The starting design is a nanobody modelled against a DUF6894 domain-containing protein from Bradyrhizobium sp. LMTR 3.

Target: MPRYYFDLCENNELAVDEEGLELPNMRAVQIEAARSLVDIARHAVWTGAETILGHQMSIQVRDGSGPVLQAKFTFELEKHRQ

Starting nanobody: QVQLQESGGGLVQPGGSLRLSCAASGRLENIYLVSWFRQAPGKEREFVAVAFWFVDETFYADSVQGRFTVSRDDAKNTVYLQMNSLKPEDTAVYYCAIRQMDPGFKRKTYWGQGTQVTVSA

Co-folded model of the target and the binder:
Amino acid sequence: MPRYYFDLCENNELAVDEEGLELPNMRAVQIEAARSLVDIARHAVWTGAETILGHQMSIQVRDGSGPVLQAKFTFELEKHRQ
Amino acid sequence: QVQLQESGGGLVQPGGSLRLSCAASGRLENIYLVSWFRQAPGKEREFVAVAFWFVDETFYADSVQGRFTVSRDDAKNTVYLQMNSLKPEDTAVYYCAIRQMDPGFKRKTYWGQGTQVTVSA
Repeated sequence: MPRYYFDLCENNELAVDEEGLELPNMRAVQIEAARSLVDIARHAVWTGAETILGHQMSIQVRDGSGPVLQAKFTFELEKHRQ
Repeated sequence: QVQLQESGGGLVQPGGSLRLSCAASGRLENIYLVSWFRQAPGKEREFVAVAFWFVDETFYADSVQGRFTVSRDDAKNTVYLQMNSLKPEDTAVYYCAIRQMDPGFKRKTYWGQGTQVTVSA
């Protein structure tokens, strides 16, 4: 079963997924990439990390042959009042 | 930390059924991935199933598709593996695993200690 690695790219920093995860098909890979992005965004907001405000977060997925897909999340706040 | 405890394994005849439980405790997040793996003596660990709580989707290895079903009880933080139409080839130690984001943006997979399933021919 193929093993996929879900690297986190945030503020020009790369957190390498050294463990990886065995997944049976590309649909499962896409879901895991999306879940990882949501999970990272939740933790960023919960901890008050500045990395979520006006920034991009991405999950870069690779396998033994190289890049497979990328999922991006961008969060922006626009104040309309003081 | 997350701690996992499998249970429900045992000895069963071919064609029989078992339900495995994976009880999770500790600092469990709301959006985690749950997997089931198995390992027979002298063989490599084999993927069985993966469940995505967030989108309510589950994927199975071809060898168990249609016979095994993953379910959950959110109130108990417990995941189940219902195994039907069991075959001698299903004999293995079964492990559950949870993957989540811990504090500090650390992705970790937590493993249970396993439960033995034996299908005697």

Numbering runs sequentially along each chain, without an antibody scheme. All structures and binding effects here come from computation rather than measurement.

The nanobody's CDR1 and CDR2 lie along a target helix spanning R27 to H43. CDR3 reaches that helix's far end and the neighbouring strands and loops, where its R99 forms salt bridges with target D17 and E32. Framework residues F37 and F47 rest against target E22, M1 and P24. Each variant edits the best design so far, the incumbent, and is compared with it.

## Variant 1: Y32H/F52L/T109N

With Y32H/F52L/T109N applied, binding is predicted to be enhanced. In CDR1, Y32 only grazes target R35, whereas histidine settles against the helix and hydrogen-bonds to target E32 and D39. A compact hydrogen-bond donor plausibly suits this acidic spot.

In CDR2, leucine keeps F52's contacts with target A28 and I31 but lets go of E32. In CDR3, N109 bonds to target E19 through its backbone and adds a bond to the G20 backbone. The edits share the credit, and all are carried forward.

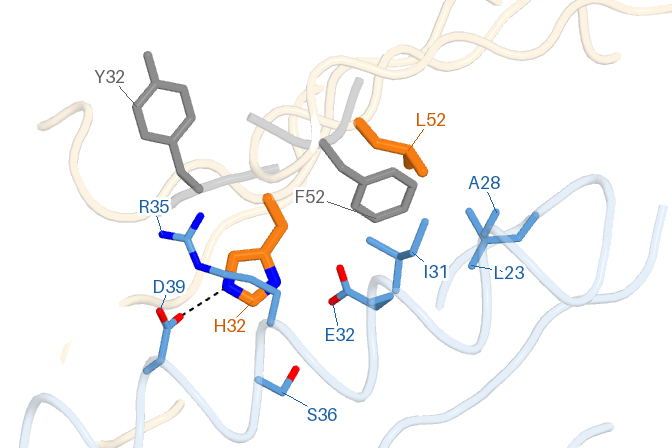
F52L and Y32H near target A28, I31, E32, R35 and D39, with old side chains gray, new ones orange and target residues blue. Only one of the repeated predictions is pictured each time, with dashes for its possible hydrogen bonds; some don't hold up in repeat predictions, and the text doesn't count them.

## Variant 2: F59L/F105L

When introduced into this binder, F59L/F105L has little predicted effect on binding. CDR2's F59 lies across target N25, R27 and A28, while leucine touches P24 instead. In CDR3, L105 keeps target I40 and H43 but loses L8. A smaller hydrophobe appears adequate at both sites, and the incumbent stays.

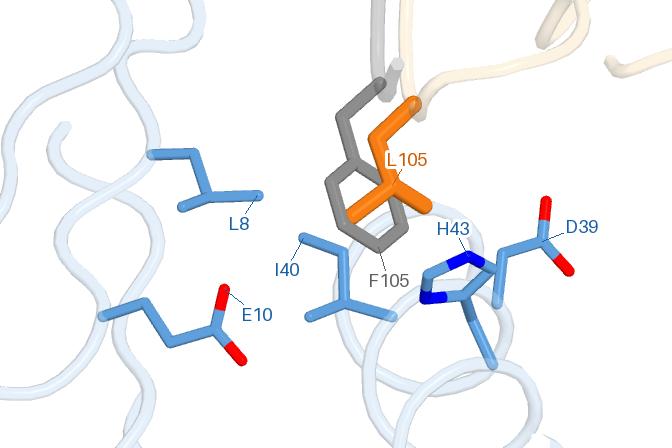
F105L beside target L8, I40 and H43.

## Variant 3: N30G/H32N/R107L

The N30G/H32N/R107L variant's modelled affinity is lower than the incumbent's. In CDR1, glycine gives up N30's hydrogen bond to target R42, and asparagine loses H32's bonds to target E32 and D39, keeping only a contact with R35. In CDR3, leucine trades R107's bond to the target F6 backbone for contacts with F6, L8 and S36. The weakened grip of CDR1 is a plausible cause.

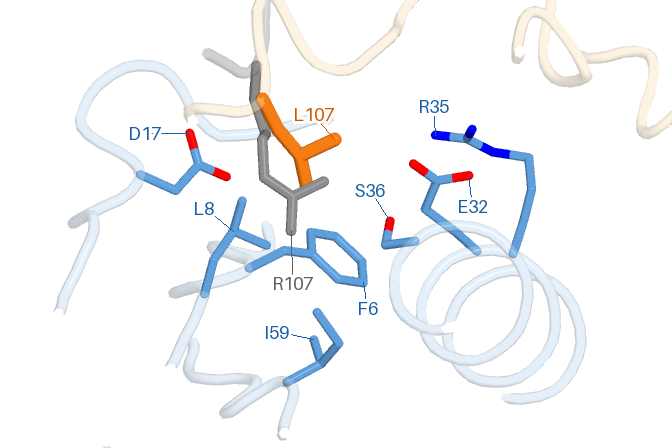
R107L among target F6, L8, D17 and S36.

## Variant 4: W53L/R107L

A first look at the prediction for W53L/R107L suggests it helps binding. Neither residue at CDR2 position 53 touches the target consistently, though neighbouring F54 gains contacts with target A34 and V38. L107 again nestles against target F6 and L8, nonpolar side chains that should suit leucine better than arginine.

This points to the CDR1 edits as variant 3's problem, although W53L may contribute here. Both edits join the incumbent.

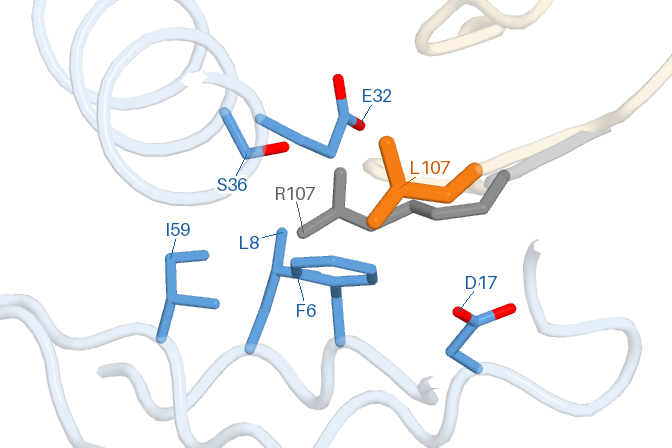
R107L with target F6, L8 and D17.

## Variant 5: L33P/F59I/R99L

With L33P/F59I/R99L, the binder is expected to bind far less tightly. The model cannot place it reliably, so only the old contacts offer clues. CDR1's L33 touches target L21, F59 covers the start of the helix, and R99 bridges target D17 and E32 while bonding to the G20 backbone. Leucine cannot replace those polar links, and proline may distort CDR1.

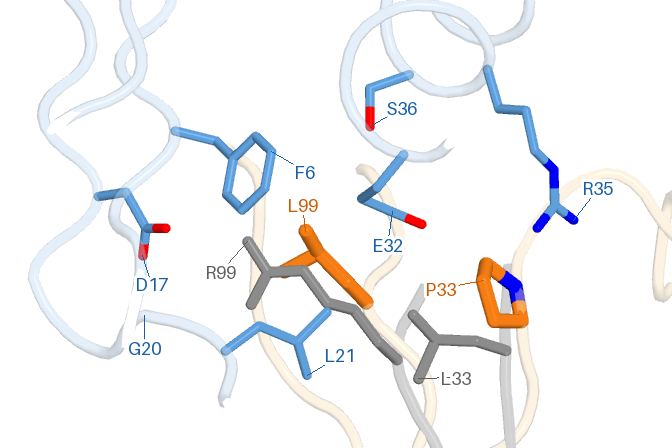
R99L and L33P near target D17, G20, L21 and E32.

## Variant 6: V50L/F105A

For the V50L/F105A variant, predicted affinity declines sharply. CDR2 position 50 touches target P24 as either valine or leucine. Alanine, however, gives up F105's contacts with target I40 and H43 and only brushes L8. Since leucine was tolerated at 105, alanine is probably too small. Binder F54 also loses target A34 and V38, so the extra bulk at 50 may be shifting CDR2.

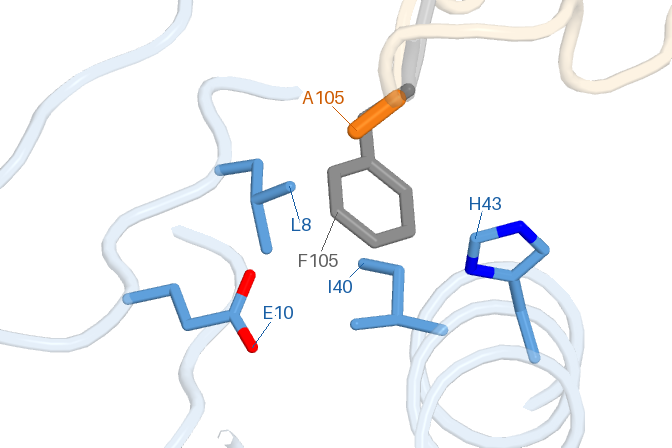
F105A beside target L8, I40 and H43.

## Variant 7: L33S/R99F

With L33S/R99F applied, modelled binding is greatly reduced. Serine keeps little of L33's contact with target L21. F99 lies against target F6, L21 and E32, but forms neither the salt bridges to D17 and E32 nor the bond to G20. Hydrophobic bulk seems a poor substitute for a positive charge between acidic residues, though the shrunken residue 33 may also cost something.

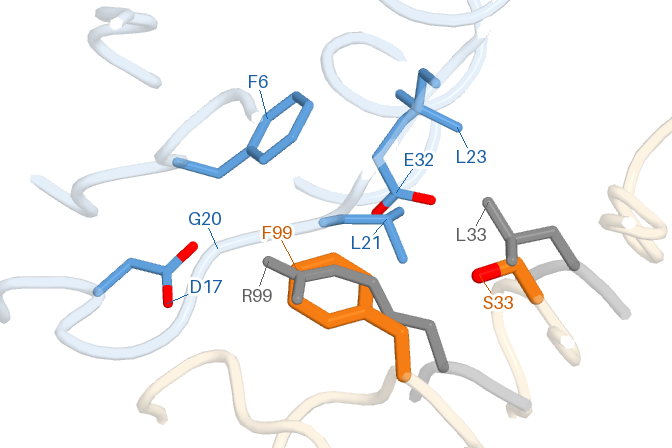
R99F and L33S among target F6, D17, L21 and E32.

## Variant 8: V55K/N109H

When introduced into this binder, V55K/N109H severely impairs predicted binding, and no dependable complex emerges. In the incumbent, CDR2's V55 touches target I31, and N109 hydrogen-bonds along E19 and G20. Lysine puts a charge beside a hydrophobic side chain, and histidine may fit the target loop less well. Either could be responsible.

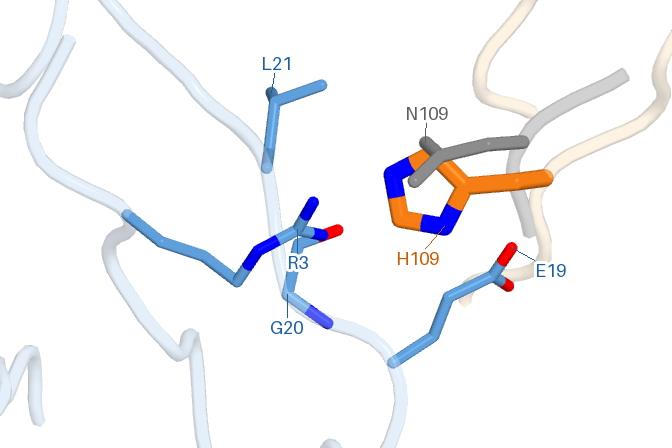
N109H beside target E19, G20 and L21.

## Variant 9: F59I/Q100K

Compared with the incumbent, the F59I/Q100K variant has higher computed affinity. Isoleucine keeps F59's contact with target P24 and releases N25, R27 and A28. CDR3 position 100 has no lasting target contact as glutamine or lysine. Elsewhere, binder N30 regains the bond to target R42 that lapsed in variant 4, while binder E29 loses a backbone bond to R35.

These contacts do not clearly explain the gain. Both edits are carried forward.

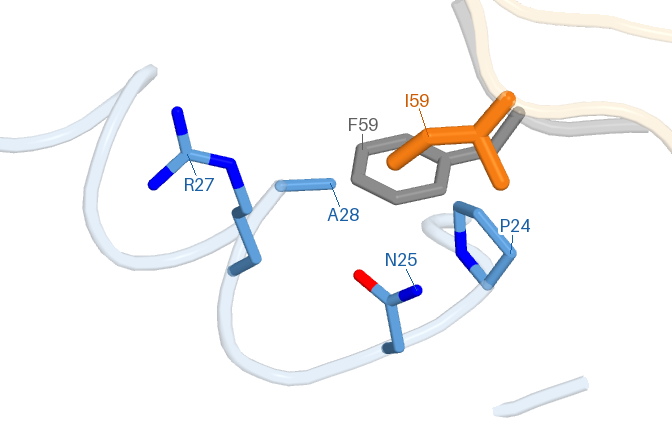
F59I with target P24, N25, R27 and A28.

## Variant 10: H32D/E57N/M101R

At a glance, H32D/E57N/M101R hurts predicted binding badly, leaving the binder's position uncertain. Aspartate puts a negative charge where H32 bonded to target E32 and D39, which probably repels them. Asparagine cannot keep the salt bridge from CDR2's E57 to target R27. Arginine brings charge and bulk where CDR3's M101 fitted against target L8, S36 and D39. The effects cannot be separated.

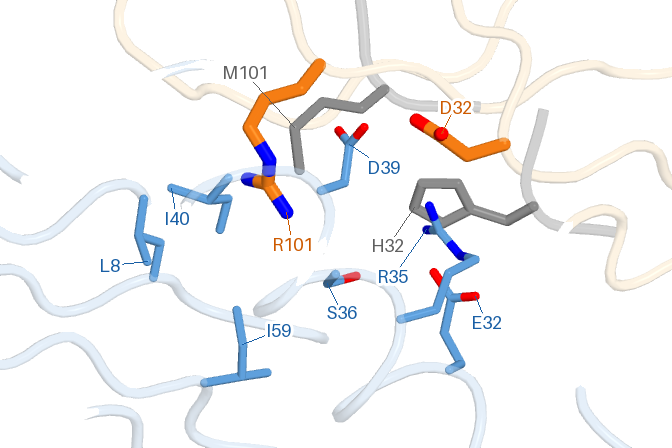
H32D and M101R near target L8, E32, S36 and D39.

## Variant 11: L33F/F105Y

With L33F/F105Y, the binder is expected to bind less tightly. F33 extends beyond target L21 to L23 and E32. Y105 keeps target I40 and H43, reaches L8 and hydrogen-bonds to E10, while binder F54 loses target V38. The added contacts do not explain the decline, though larger side chains might nudge the binder out of its best fit.

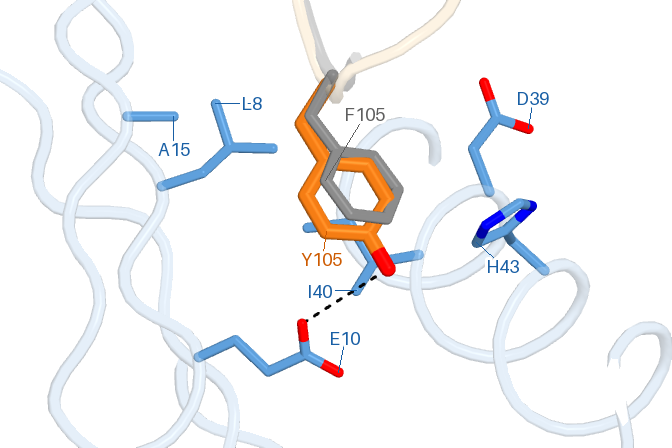
F105Y among target L8, E10, I40 and H43.

## Variant 12: F105D/L107S

For the F105D/L107S variant, modelled affinity drops. Aspartate leaves F105's site on target I40 and H43 without finding a stable partner. Serine abandons L107's contacts with target F6 and L8 and only skims D17, E32 and S36. Both edits put small polar groups at largely nonpolar sites, which likely accounts for the loss.

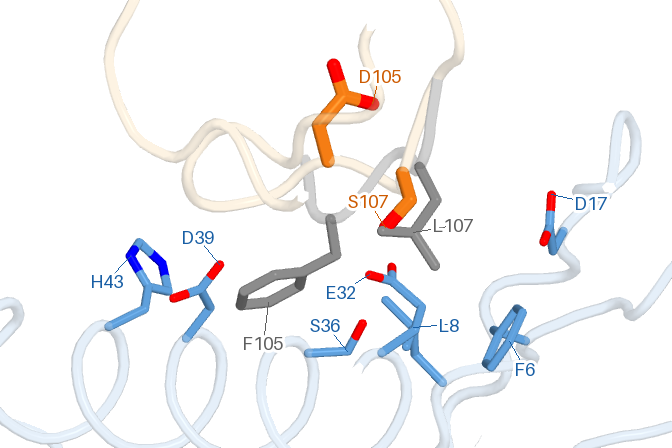
L107S and F105D near target F6, L8, S36 and H43.

## Variant 13: N30Q/R99M/L107N

With N30Q/R99M/L107N applied, predicted binding is much reduced, and the complex is too uncertain to read. Glutamine lengthens the side chain that bonded to target R42. Methionine has much of R99's reach but no charge for target D17 and E32, and asparagine puts a polar group by target F6 and L8. The missing arginine is again a suspect.

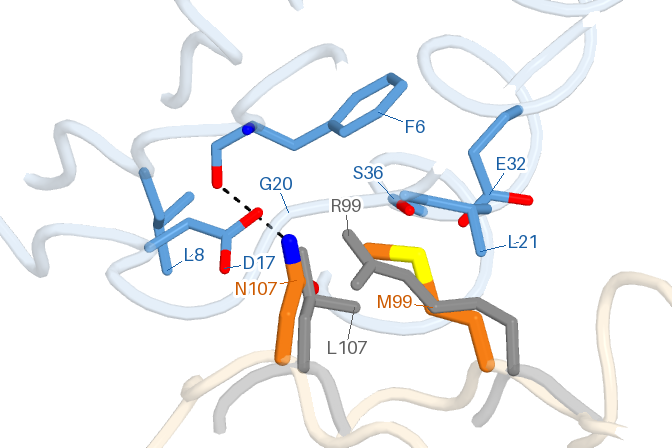
R99M and L107N near target F6, L8, D17 and E32.

## Variant 14: R99G/F105L

When introduced into this binder, R99G/F105L strongly impairs computed binding, with no trustworthy placement on the target. F105L, at the site on target I40 and H43, was tolerated in variant 2 on an earlier background. That makes R99G the likelier cause: glycine removes the side chain linking target D17, G20 and E32, and may loosen CDR3.

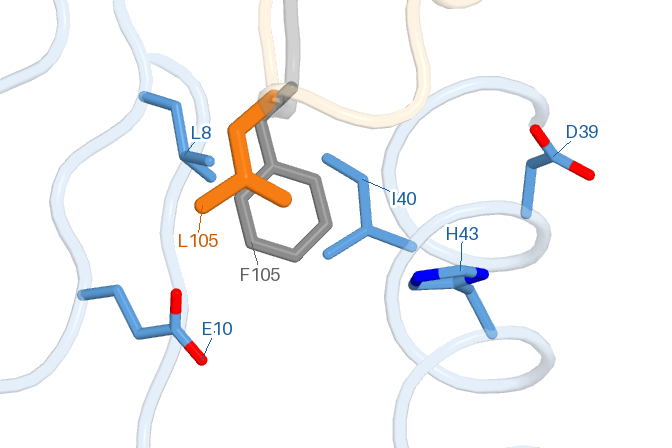
F105L with target L8, I40 and H43.

## Variant 15: V50Y/N109R

The V50Y/N109R variant's predicted affinity is far below the incumbent's, and the model settles on no reliable arrangement. Tyrosine may crowd the spot where V50 meets target P24. Arginine replaces N109's short amide at target E19 and G20 with a long, charged chain. Both enlargements so far at position 50 accompany large losses, hinting at limited room.

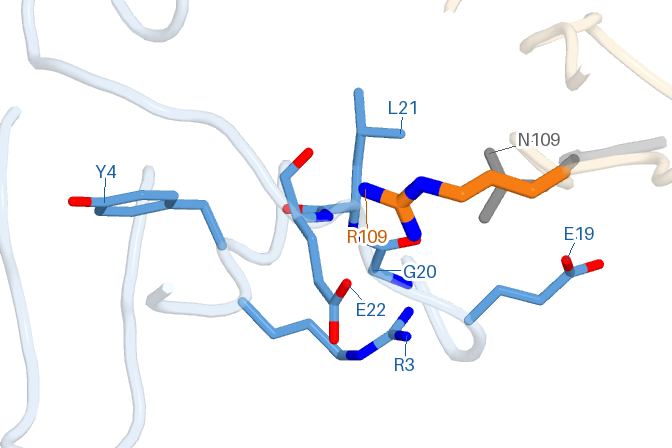
N109R, with the variant overlaid on the earlier design's pose, near target R3, E19, G20 and E22.

## Variant 16: F54Q/R99D/N109H

On a quick read of the prediction, F54Q/R99D/N109H hurts binding heavily. F54 spans target I31, A34, R35 and V38, of which glutamine keeps only R35. D99 still touches target L21 but loses the salt bridges and the G20 bond, and its charge probably repels target D17 and E32. H109 retains its own bond to G20 but loses the backbone bond to E19.

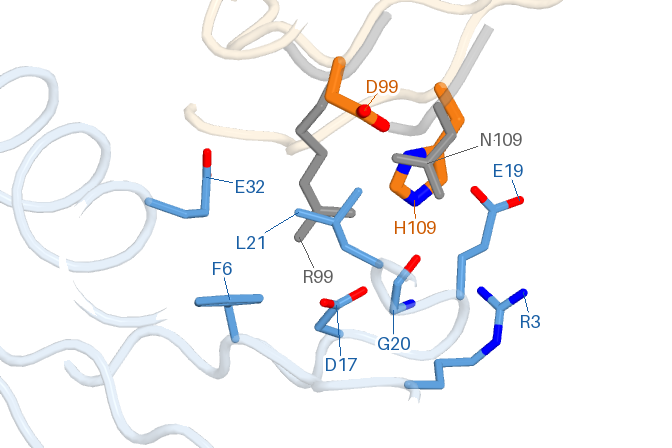
N109H and R99D among target D17, E19, G20 and E32.

## Variant 17: F54Q/N109R

With F54Q/N109R, the binder is expected to bind less tightly. Q54 touches target I31 and hydrogen-bonds to R35, but leaves the nonpolar A34 and V38. R109 gains a salt bridge to target E22, yet sits near the like-charged R3, and both it and binder R99 lose their bonds to the G20 backbone. The milder decline suggests that V50Y contributed in variant 15, and R99D may have in variant 16.

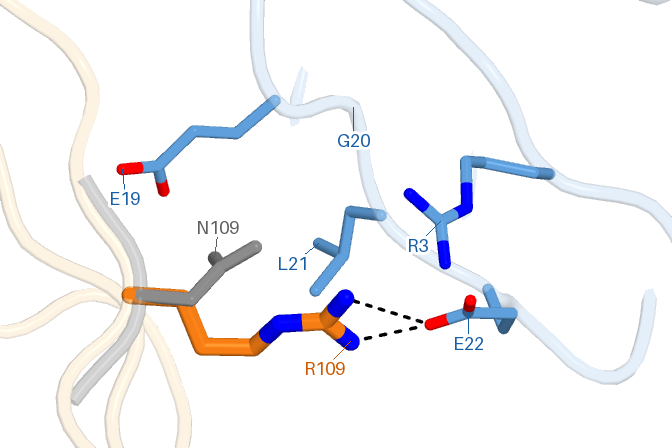
N109R with target R3, E19, G20 and E22.

## Variant 18: F54E/L107Q

For the F54E/L107Q variant, computed affinity falls. Glutamate leaves F54's patch on the helix and makes only glancing contact with target R35, despite the opposite charge. Q107 touches target D17 and hydrogen-bonds to S36, but gives up F6 and L8. The new polar contacts apparently cannot repay the lost hydrophobic ones.

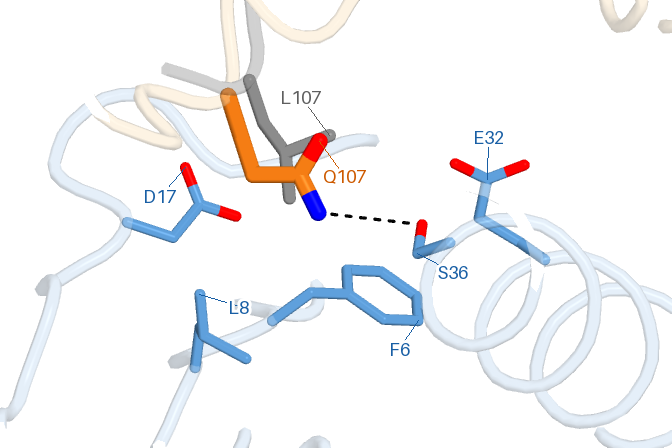
L107Q among target F6, L8, D17 and S36.

## What this target wants

The best design overall is variant 9, which carries Y32H/F52L/W53L/F59I/Q100K/R107L/T109N. It is predicted to bind far better than the starting nanobody, with a confidently modelled interface.

Final nanobody: QVQLQESGGGLVQPGGSLRLSCAASGRLENIHLVSWFRQAPGKEREFVAVALLFVDETIYADSVQGRFTVSRDDAKNTVYLQMNSLKPEDTAVYYCAIRKMDPGFKLKNYWGQGTQVTVSA

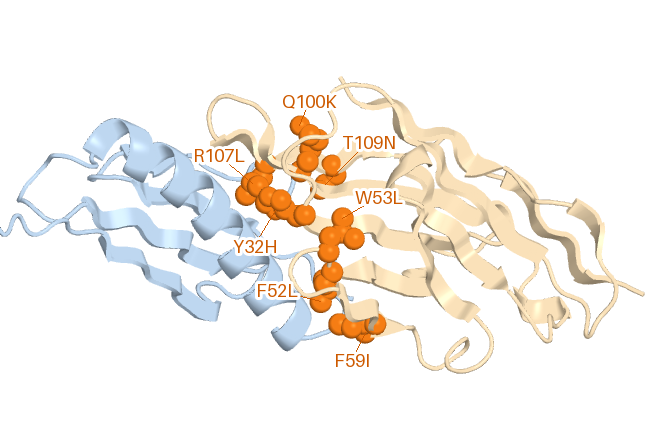
The whole final complex, with the target pale blue, the binder pale orange and side chains that differ from the start as orange spheres.

Edits always came in groups, so these preferences are inferences. The predictions favor a polar core: arginine at binder position 99 between target D17 and E32, histidine at 32 bonding to target E32 and D39, and asparagine at 109 along target E19 and G20. Every variant that replaces R99 suffers a large predicted loss.

Around that core, they favor hydrophobic side chains of the right size. On the binder, that means phenylalanine at 54 against the helix, leucine at 107 on target F6 and L8, and phenylalanine or leucine at 105 on target I40 and H43. Leucine at 33 suits target L21, and valine at 50 and isoleucine at 59 suit target P24.

The predictions argue against removing or reversing the charge at 99, putting an acid at 32, enlarging 50 or 109, and placing polar or tiny residues at 54, 105 or 107. At those hydrophobic sites, they favor keeping the close nonpolar fit over gaining a hydrogen bond.